The target is a bacterial 4-vinyl reductase 4VR domain-containing protein, or possibly one domain of it: MTHVLHCHHYLTLYTQLAEDCAFLDGKKLLREVSEDAFFHILSDYYRKQGIATIADRVLIGEQYYAFSGLGQLKVACAGAGGGEVELLTSHLDAGWIRKFGKRDQAVNYVTCGYVTALFAAVFGLKPRSFSANEVASIVAGAERSRFEVVAN

The starting design is a 94-residue minibinder: QSWIIALTKLLFRRIFRNLFNNLGPSDILESLLEFLRELDRYRDDDDDDDEFRQEFRWLRRQFRRYMREVRDYIDDDIRRLYRRIDRLFDDLLD

Predicted complex (target, then binder):
């Protein structure tokens, strides 16, 4: 539990670093490293535990987001062409608002990578098979953060 | 083991590789990239916070050596990035 609470701190720092690194396209880097890390974790778990159905894989991906201390994630729909994902709660959005206040720009670059990793792992594809765009954001005043996912 | 450790290692590896590509070859940077490759290996299932911190103390020392090597060749944007990374190490280690 203590490690879960510290994850908000690290995510805030990594997000600030990514935004400060415009010359390296730091936001893209953060999305990509997030996708790689979570794709590895989810794909290994699905393979080792024999999790075969799309429905079971999606459920585990939702549960792992909560286990990781990131918040509550729900996949509203998922298909090979993409889908939609919502954050019912978001510890990064909440922590950001507490520390810096609300703002118009989204902060969930790590979650963008998580979402694309989840879709790739669920459908047995590789990283970079999907793109995600945060189209509504808690940090910007939305009730839920929401991501549109499309196949590349 | 932990997703945060994996994310941290991959993030620093990508940042340092981009710095290498932008600022040219450096023995110190090559050593940092090799060290980060070795950290990609899985460790025991139990996380040890002190072991994680020791690895990052070493990484910070090498990063500071690299900053000294290149300080006369970097602009204000890169210098601001280095200060942000060094502060990140403070927060990670304290």
């Amino acid at each position: 539990m203590t490690h879960v609470l510290h994850c908000h701190h690290y995510l805030t720092l990594y997000t600030q670093l990514a935004e400060d690194c415009a010359f390296l396209d730091g936001k893209k880097l953060l999305r990509e490293v997030s996708e790689d890390a979570f794709f590895h974790i989810l794909s290994d778990y699905y393979r080792k535990q024999g999790i075969a159905t799309i429905a079971d894989r999606v459920l585990i991906g939702e549960q792992y987001y909560a286990f990781s201390g990131l918040g509550q994630l729900k996949v509203a729909c998922a298909g090979a062409g993409g889908g939609e994902v919502e954050l019912l709660t978001s510890h990064l959005d909440a922590g950001w608002i507490r520390k810096f206040g609300k703002r118009d720009q989204a902060v969930n670059y790590v979650t963008c990578g998580y979402v694309t990793a989840l879709f790739a792992a669920v459908f047995g594809l590789k990283p970079r098979s999907f793109s995600a765009n945060e189209v509504a954001s808690i940090v910007a005043g939305a009730e839920r953060s929401r991501f549109e996912v499309v196949a590349n | 083991q932990s997703w945060i450790i994996a994310l941290t290692k991959l993030l620093f590896r990508r940042i340092f590789r981009n710095l290498f590509n932008n600022l040219g070859p450096s023995d110190i940077l090559e050593s940092l990239l090799e060290f980060l490759r070795e950290l990609d290996r899985y460790r025991d299932d139990d996380d040890d916070d002190d072991e994680f911190r020791q690895e990052f103390r070493w990484l910070r020392r090498q990063f500071r050596r690299y900053m000294r090597e290149v300080r006369d060749y970097i602009d204000d944007d890169i210098r601001r990035l280095y200060r942000r990374i060094d502060r990140l190490f403070d927060d990670l280690l304290d």

The site is mostly helical and largely nonpolar. The binder's first helix lies against the target's Tyr14, Val33 and Phe38, while its fourth runs past the target's Tyr10, Leu13 and Phe23. Every structure and binding verdict here comes from modeling, with nothing measured. Each mutant is built from the incumbent, the best design so far, and compared with it.

Problem. Binder Asn18 rests on the target's Leu24, and binder Leu19 grazes its Phe23. Is a mutant with asparagine 18 to threonine and leucine 19 to proline predicted to bind more strongly?

Solution. No, it appears to bind more weakly, and has no reliable pose. Proline may disrupt the helix, though either replacement could be responsible.

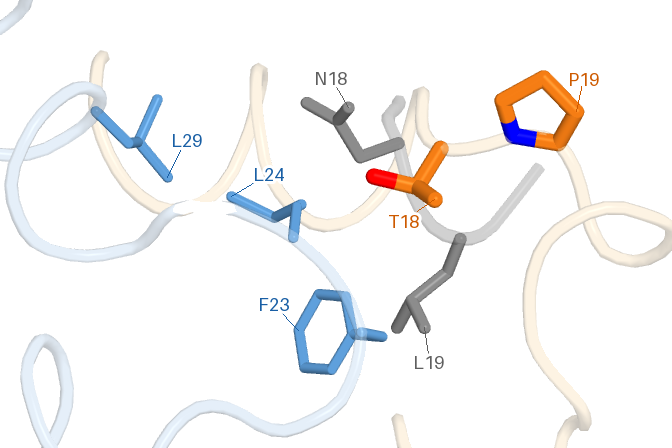
Asparagine 18 to threonine and leucine 19 to proline near the target's Phe23, Leu24 and Leu29, with old side chains gray, new ones orange and target residues blue. Here and below, any dashes link polar atoms that lie close in one sampled model; only those that persist from model to model count as bonds in the text.

Problem. Binder Leu81 lies against the target's Cys21 and Phe23. Should leucine 81 to isoleucine be considered a downgrade?

Solution. No, it is predicted to be a lateral move, and the incumbent stays. Isoleucine makes no lasting contact, and binder Leu7 loses the target's Tyr14, so these contacts seem dispensable here.

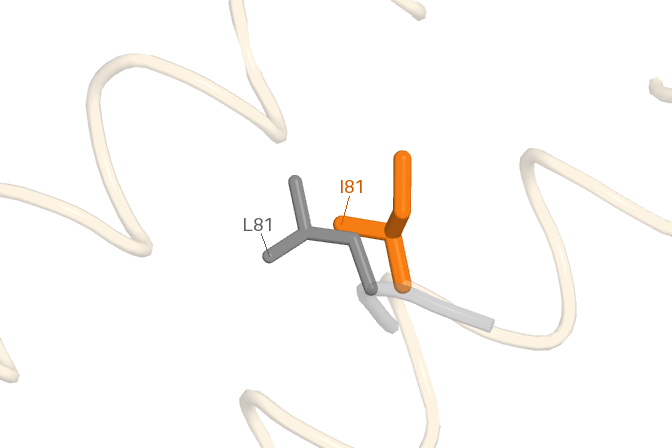
Leucine 81 to isoleucine, with the old binder overlaid on the new pose.

Problem. Binder Leu92 touches the target's Tyr10. What happens to predicted binding with leucine 92 to isoleucine?

Solution. It is roughly unchanged, and the incumbent stays. Isoleucine loses that contact while binder Tyr42 picks up the target's Gln16, perhaps compensating.

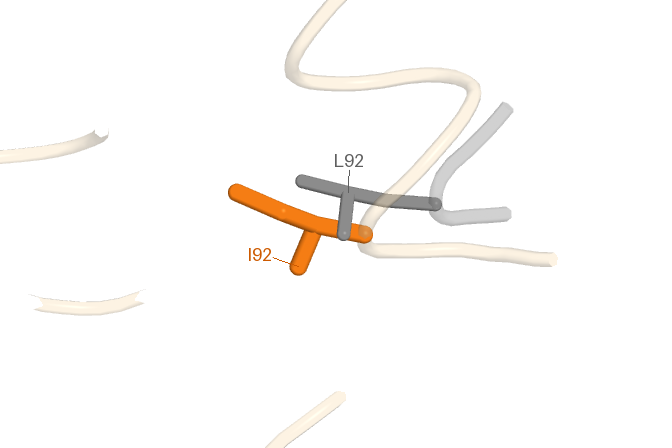
Leucine 92 to isoleucine, with the old binder overlaid on the new pose.

Problem. Binder Thr8 touches and hydrogen-bonds to the target's Tyr14. Is the threonine 8 to tryptophan mutant predicted to bind more strongly?

Solution. No, it appears weaker, and its placement is uncertain. The double ring is probably too bulky for this spot.

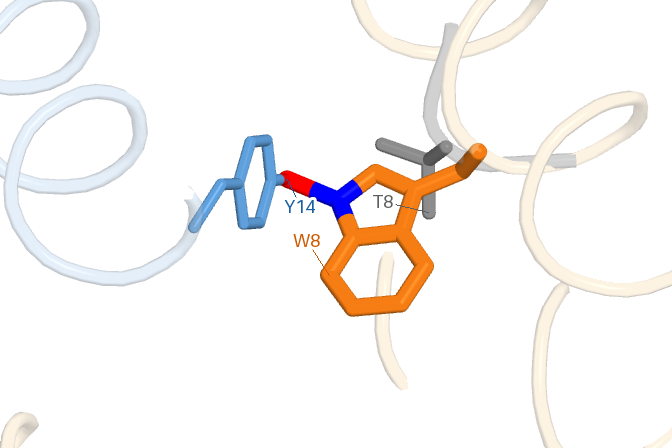
Threonine 8 to tryptophan beside the target's Tyr14.

Problem. Binder Leu11 nestles among the target's Tyr14, Leu30 and Val33. Is leucine 11 to glycine a downgrade?

Solution. Yes, a large predicted downgrade, with no dependable pose. Glycine likely leaves a nonpolar hollow unfilled and loosens the helix.

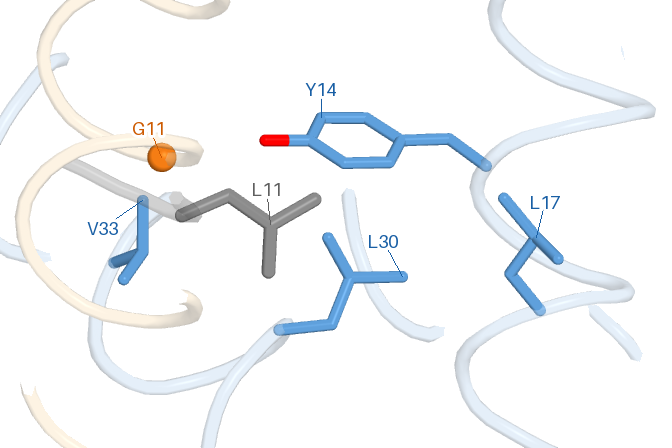
Leucine 11 to glycine among the target's Tyr14, Leu17, Leu30 and Val33.

Problem. Binder Asp91 sits against the target's Leu13. What happens if we go with aspartate 91 to leucine?

Solution. Predicted binding improves greatly, and this mutant becomes the incumbent. Leucine contacts the target's His9 and Tyr10, with a backbone hydrogen bond to the latter. A greasy side chain probably suits these rings better than a charge that is costly to bury.

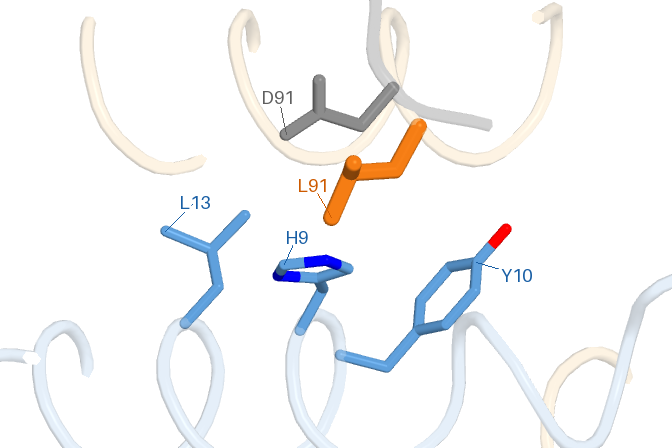
Aspartate 91 to leucine near the target's His9, Tyr10 and Leu13, with the old binder overlaid on the new pose.

Problem. In the incumbent, Asp77 touches the target's Phe23. Is the aspartate 77 to glutamate mutant expected to bind more strongly?

Solution. No, it appears far weaker and cannot be placed with confidence. The contacts do not explain why one extra carbon costs so much.

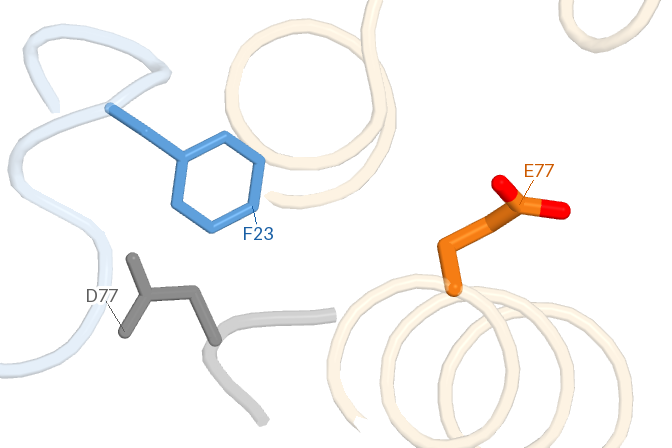
Aspartate 77 to glutamate near the target's Phe23, with the mutant overlaid on the earlier pose.

Problem. Binder Ala6 just brushes the target's Ala37, and binder Leu59 has no lasting target contact. Is alanine 6 to isoleucine with leucine 59 to alanine a downgrade?

Solution. No, it is a predicted upgrade, and both replacements carry forward. Ile6 reaches the target's Ala37 and Ile41, while Ala59 stays off the interface. Binder Leu92 also gains a backbone hydrogen bond to the target's Tyr10. Added nonpolar packing is a plausible cause, but neither replacement is tested alone.

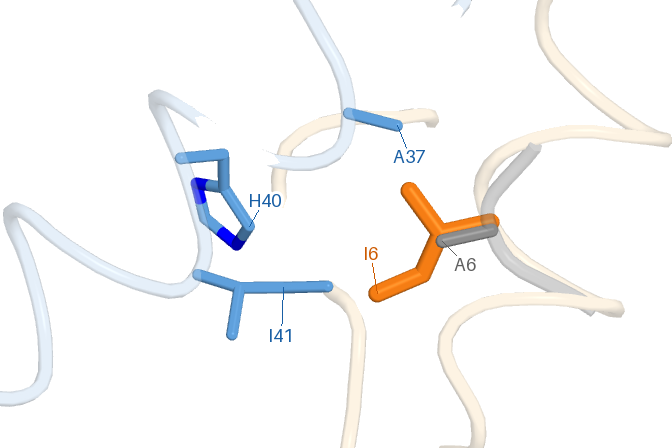
Alanine 6 to isoleucine near the target's Ala37, His40 and Ile41.

Problem. Binder Ile4 leans on the target's Tyr10 and makes a backbone hydrogen bond to its Tyr14. What does isoleucine 4 to proline do to binding?

Solution. Predicted binding gets much weaker. Proline only skims the target's Cys7, and the binder shifts, losing contacts with the target's Leu17 and Phe23 while forming others. Losing position 4's hold on both tyrosines may be the cause.

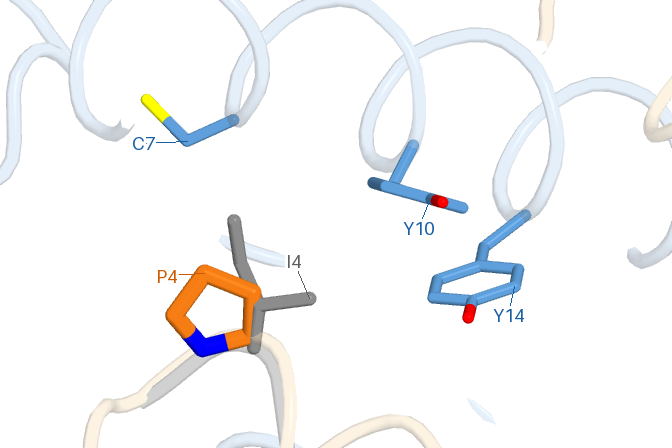
Isoleucine 4 to proline near the target's Cys7, Tyr10 and Tyr14.

Problem. Binder Trp3 fits among the target's Leu11, Tyr14, Phe38, Ser68 and Leu70, hydrogen-bonding to the Ser68 backbone. Binder Arg87 touches the target's Leu13. Is tryptophan 3 to isoleucine with arginine 87 to alanine predicted to strengthen binding?

Solution. No, it appears far weaker, and the pose moves. Ile3 keeps only the target's Phe38, and Ala87 makes no stable contact. Isoleucine can neither fill the pocket like tryptophan nor donate its hydrogen bond, a likely cause, though Ala87 may contribute.

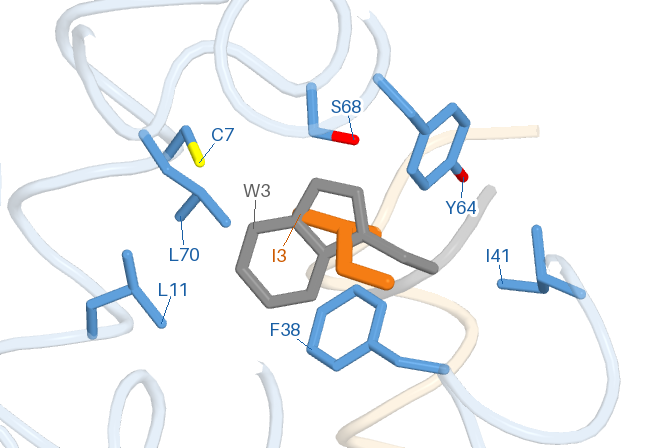
Tryptophan 3 to isoleucine near the target's Leu11, Phe38, Ser68 and Leu70.

Problem. Binder Trp3 occupies that same pocket, and binder Leu11 touches the target's Tyr14. Is tryptophan 3 to arginine with leucine 11 to isoleucine a downgrade?

Solution. Yes, a severe one in the prediction, with no trustworthy pose. A charge probably fits the nonpolar pocket poorly, but the reshaped side chain at 11 could share the blame.

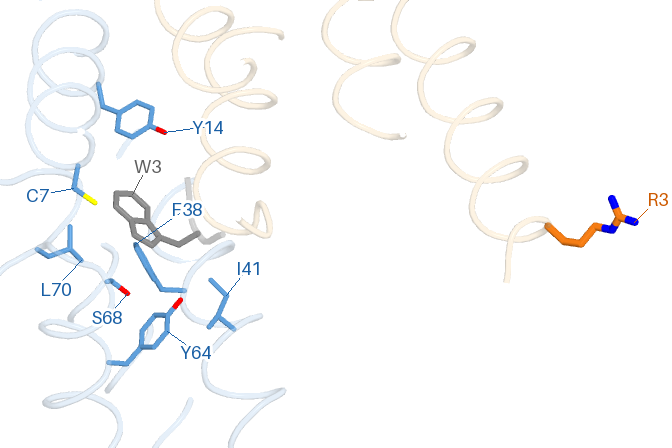
Tryptophan 3 to arginine near the target's Phe38, Ser68 and Leu70, with the mutant overlaid on the earlier pose.

Problem. Binder Asn18 touches the target's Leu24. Binder Arg84 lies along the target's Leu13, Gln16 and Leu17, hydrogen-bonding to Gln16 and forming a salt bridge with Asp20. What happens with asparagine 18 to phenylalanine and arginine 84 to histidine?

Solution. Predicted binding improves, giving a new incumbent. Phe18 meets the target's Phe23 and Leu24, while His84 keeps its Gln16 and Leu17 and hydrogen-bonds to its Asp20. Binder Arg80 gains a hydrogen bond to that aspartate's backbone. Covering the greasy loop while keeping a polar partner for the aspartate may help, but the credit cannot be divided.

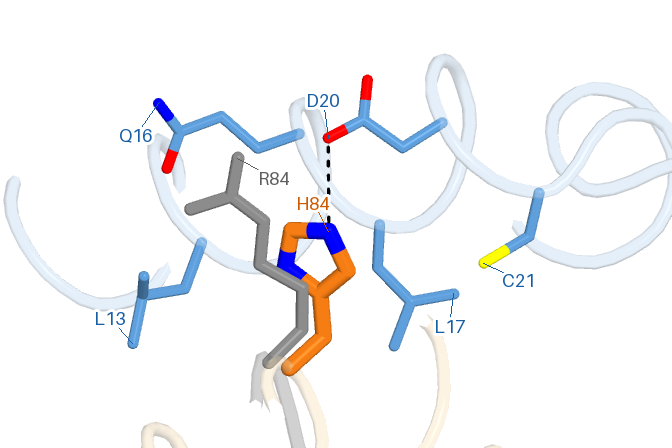
Arginine 84 to histidine near the target's Gln16, Leu17 and Asp20.

Problem. Binder Thr8 hydrogen-bonds to the target's Tyr14, and binder Asp94 has no regular target contact. Is threonine 8 to leucine with aspartate 94 to serine predicted to bind more strongly?

Solution. No, it appears comparable, and the incumbent stays. Leu8 lies against the tyrosine, and Ser94 remains free. Moderate nonpolar packing can apparently stand in for the hydrogen bond.

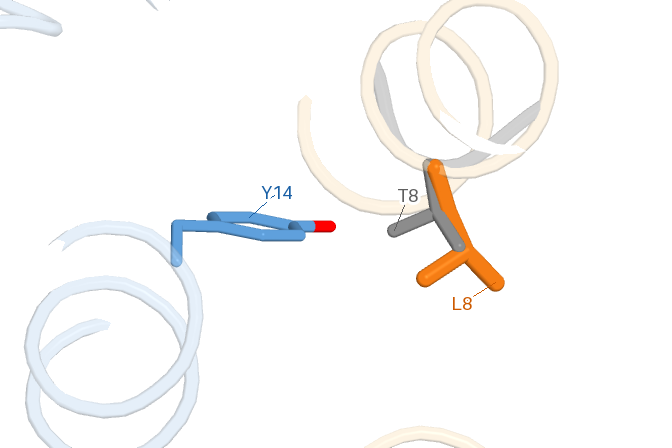
Threonine 8 to leucine beside the target's Tyr14.

Problem. Binder Ile4 now touches the target's Cys7 and Tyr10, with its backbone bond to Tyr14, while binder Ile28 is off the interface. Is isoleucine 4 to proline with isoleucine 28 to threonine a downgrade?

Solution. No, the prediction is essentially a lateral move, so neither is kept. Thr28 makes no lasting contact, but this time Pro4 holds both target tyrosines, which may be why it is tolerated.

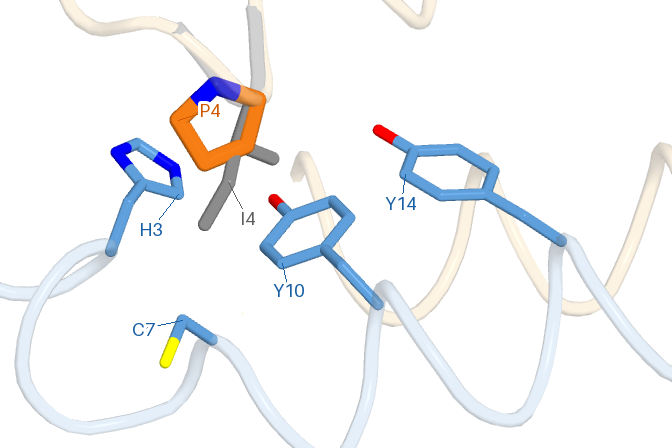
Isoleucine 4 to proline near the target's His3, Cys7, Tyr10 and Tyr14.

Problem. Binder Leu11 touches the target's Tyr14 and Leu29, and binder Arg80 bonds to its Asp20 backbone. What happens with leucine 11 to valine and arginine 80 to lysine?

Solution. Predicted binding falls sharply, and the binder moves. Val11 hardly reaches the target's Leu29, Leu30 and Val33, and Lys80 loses the hydrogen bond. Valine may be too short, although either loss could matter.

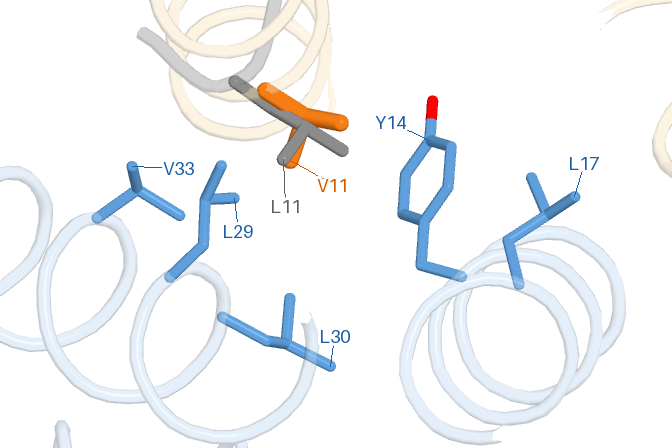
Leucine 11 to valine among the target's Tyr14, Leu29, Leu30 and Val33.

Problem. Binder Ile4 still holds the target's Cys7, Tyr10 and Tyr14. Is isoleucine 4 to proline alone predicted to strengthen this incumbent's binding?

Solution. No, it appears far weaker. Pro4 merely grazes the target's Tyr14, and binder Leu92 loses its Tyr10. Proline seems tolerable only when the tyrosine contacts survive, and the contacts do not reveal why they survive alongside binder Thr28.

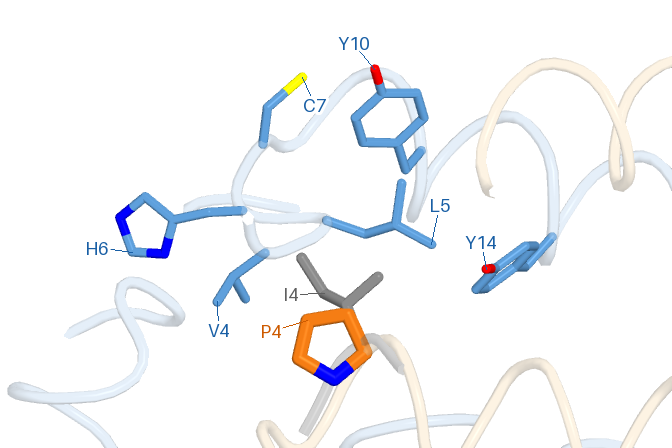
Isoleucine 4 to proline near the target's His6, Cys7, Tyr10 and Tyr14.

Problem. Binder Ser2 has no persistent target contact, while binder Leu7 sits among the target's Tyr14, Val33, Ser34 and Ala37. Is serine 2 to asparagine with leucine 7 to isoleucine a downgrade?

Solution. No, it is predicted to be about level, and the incumbent stays. Asn2 remains free, and Ile7 trades the target's Val33 and Ala37 for Phe38, seemingly an even exchange.

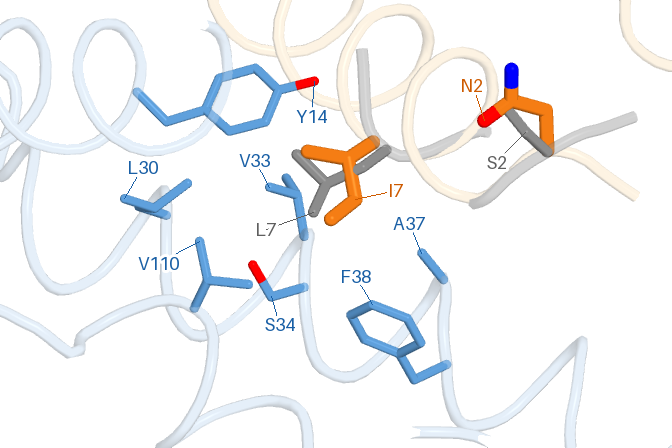
Leucine 7 to isoleucine and serine 2 to asparagine, with the target's Tyr14, Val33, Ser34, Ala37 and Phe38.

Problem. With binder Leu7 in those same surroundings, what does leucine 7 to isoleucine do by itself?

Solution. Very little: predicted binding is roughly unchanged, and the incumbent stays. Ile7 touches the target's Tyr14, Ser34, Ala37 and Phe38, suggesting that either shape fills this space.

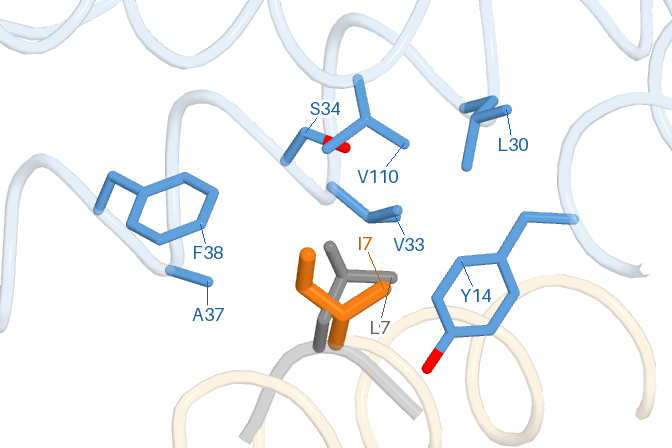
Leucine 7 to isoleucine among the target's Tyr14, Ser34, Ala37 and Phe38.

The best design overall carries alanine 6 to isoleucine, asparagine 18 to phenylalanine, leucine 59 to alanine, arginine 84 to histidine and aspartate 91 to leucine. It has a confidently modeled interface and is predicted to bind far better than the start: QSWIIILTKLLFRRIFRFLFNNLGPSDILESLLEFLRELDRYRDDDDDDDEFRQEFRWARRQFRRYMREVRDYIDDDIRRLYRHIDRLFDLLLD

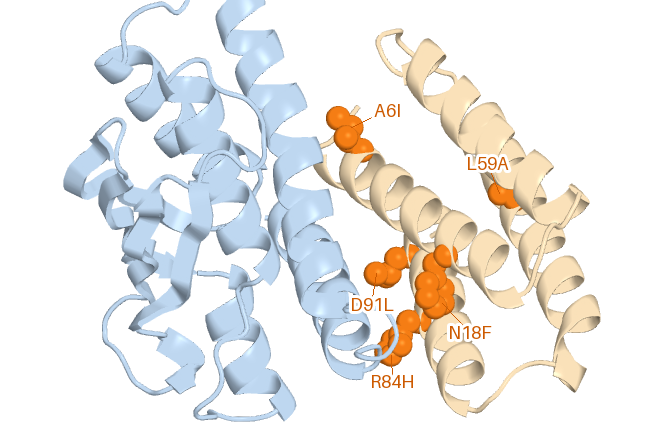
The final complex, with the target pale blue, the binder pale orange and the side chains that differ from the start as orange spheres.

Against this target, the predictions favor nonpolar side chains that fit closely. On the binder's first helix, that means Trp3 in the target's Phe38 and Leu70 pocket, and Ile4, leucine or isoleucine at 7, and Leu11 around the target's Tyr14. On the fourth helix, binder Leu91 beside the target's Tyr10 is the clearest single gain. With support only from paired replacements, the predictions also favor binder Ile6 by the target's Ile41, binder Phe18 by its Phe23, and binder His84 by its Asp20. They argue against shortening binder position 11, tryptophan at 8, glutamate at 77 and aspartate at 91. Proline at 4 is risky, as, on paired evidence, are proline at 19 and giving up Trp3.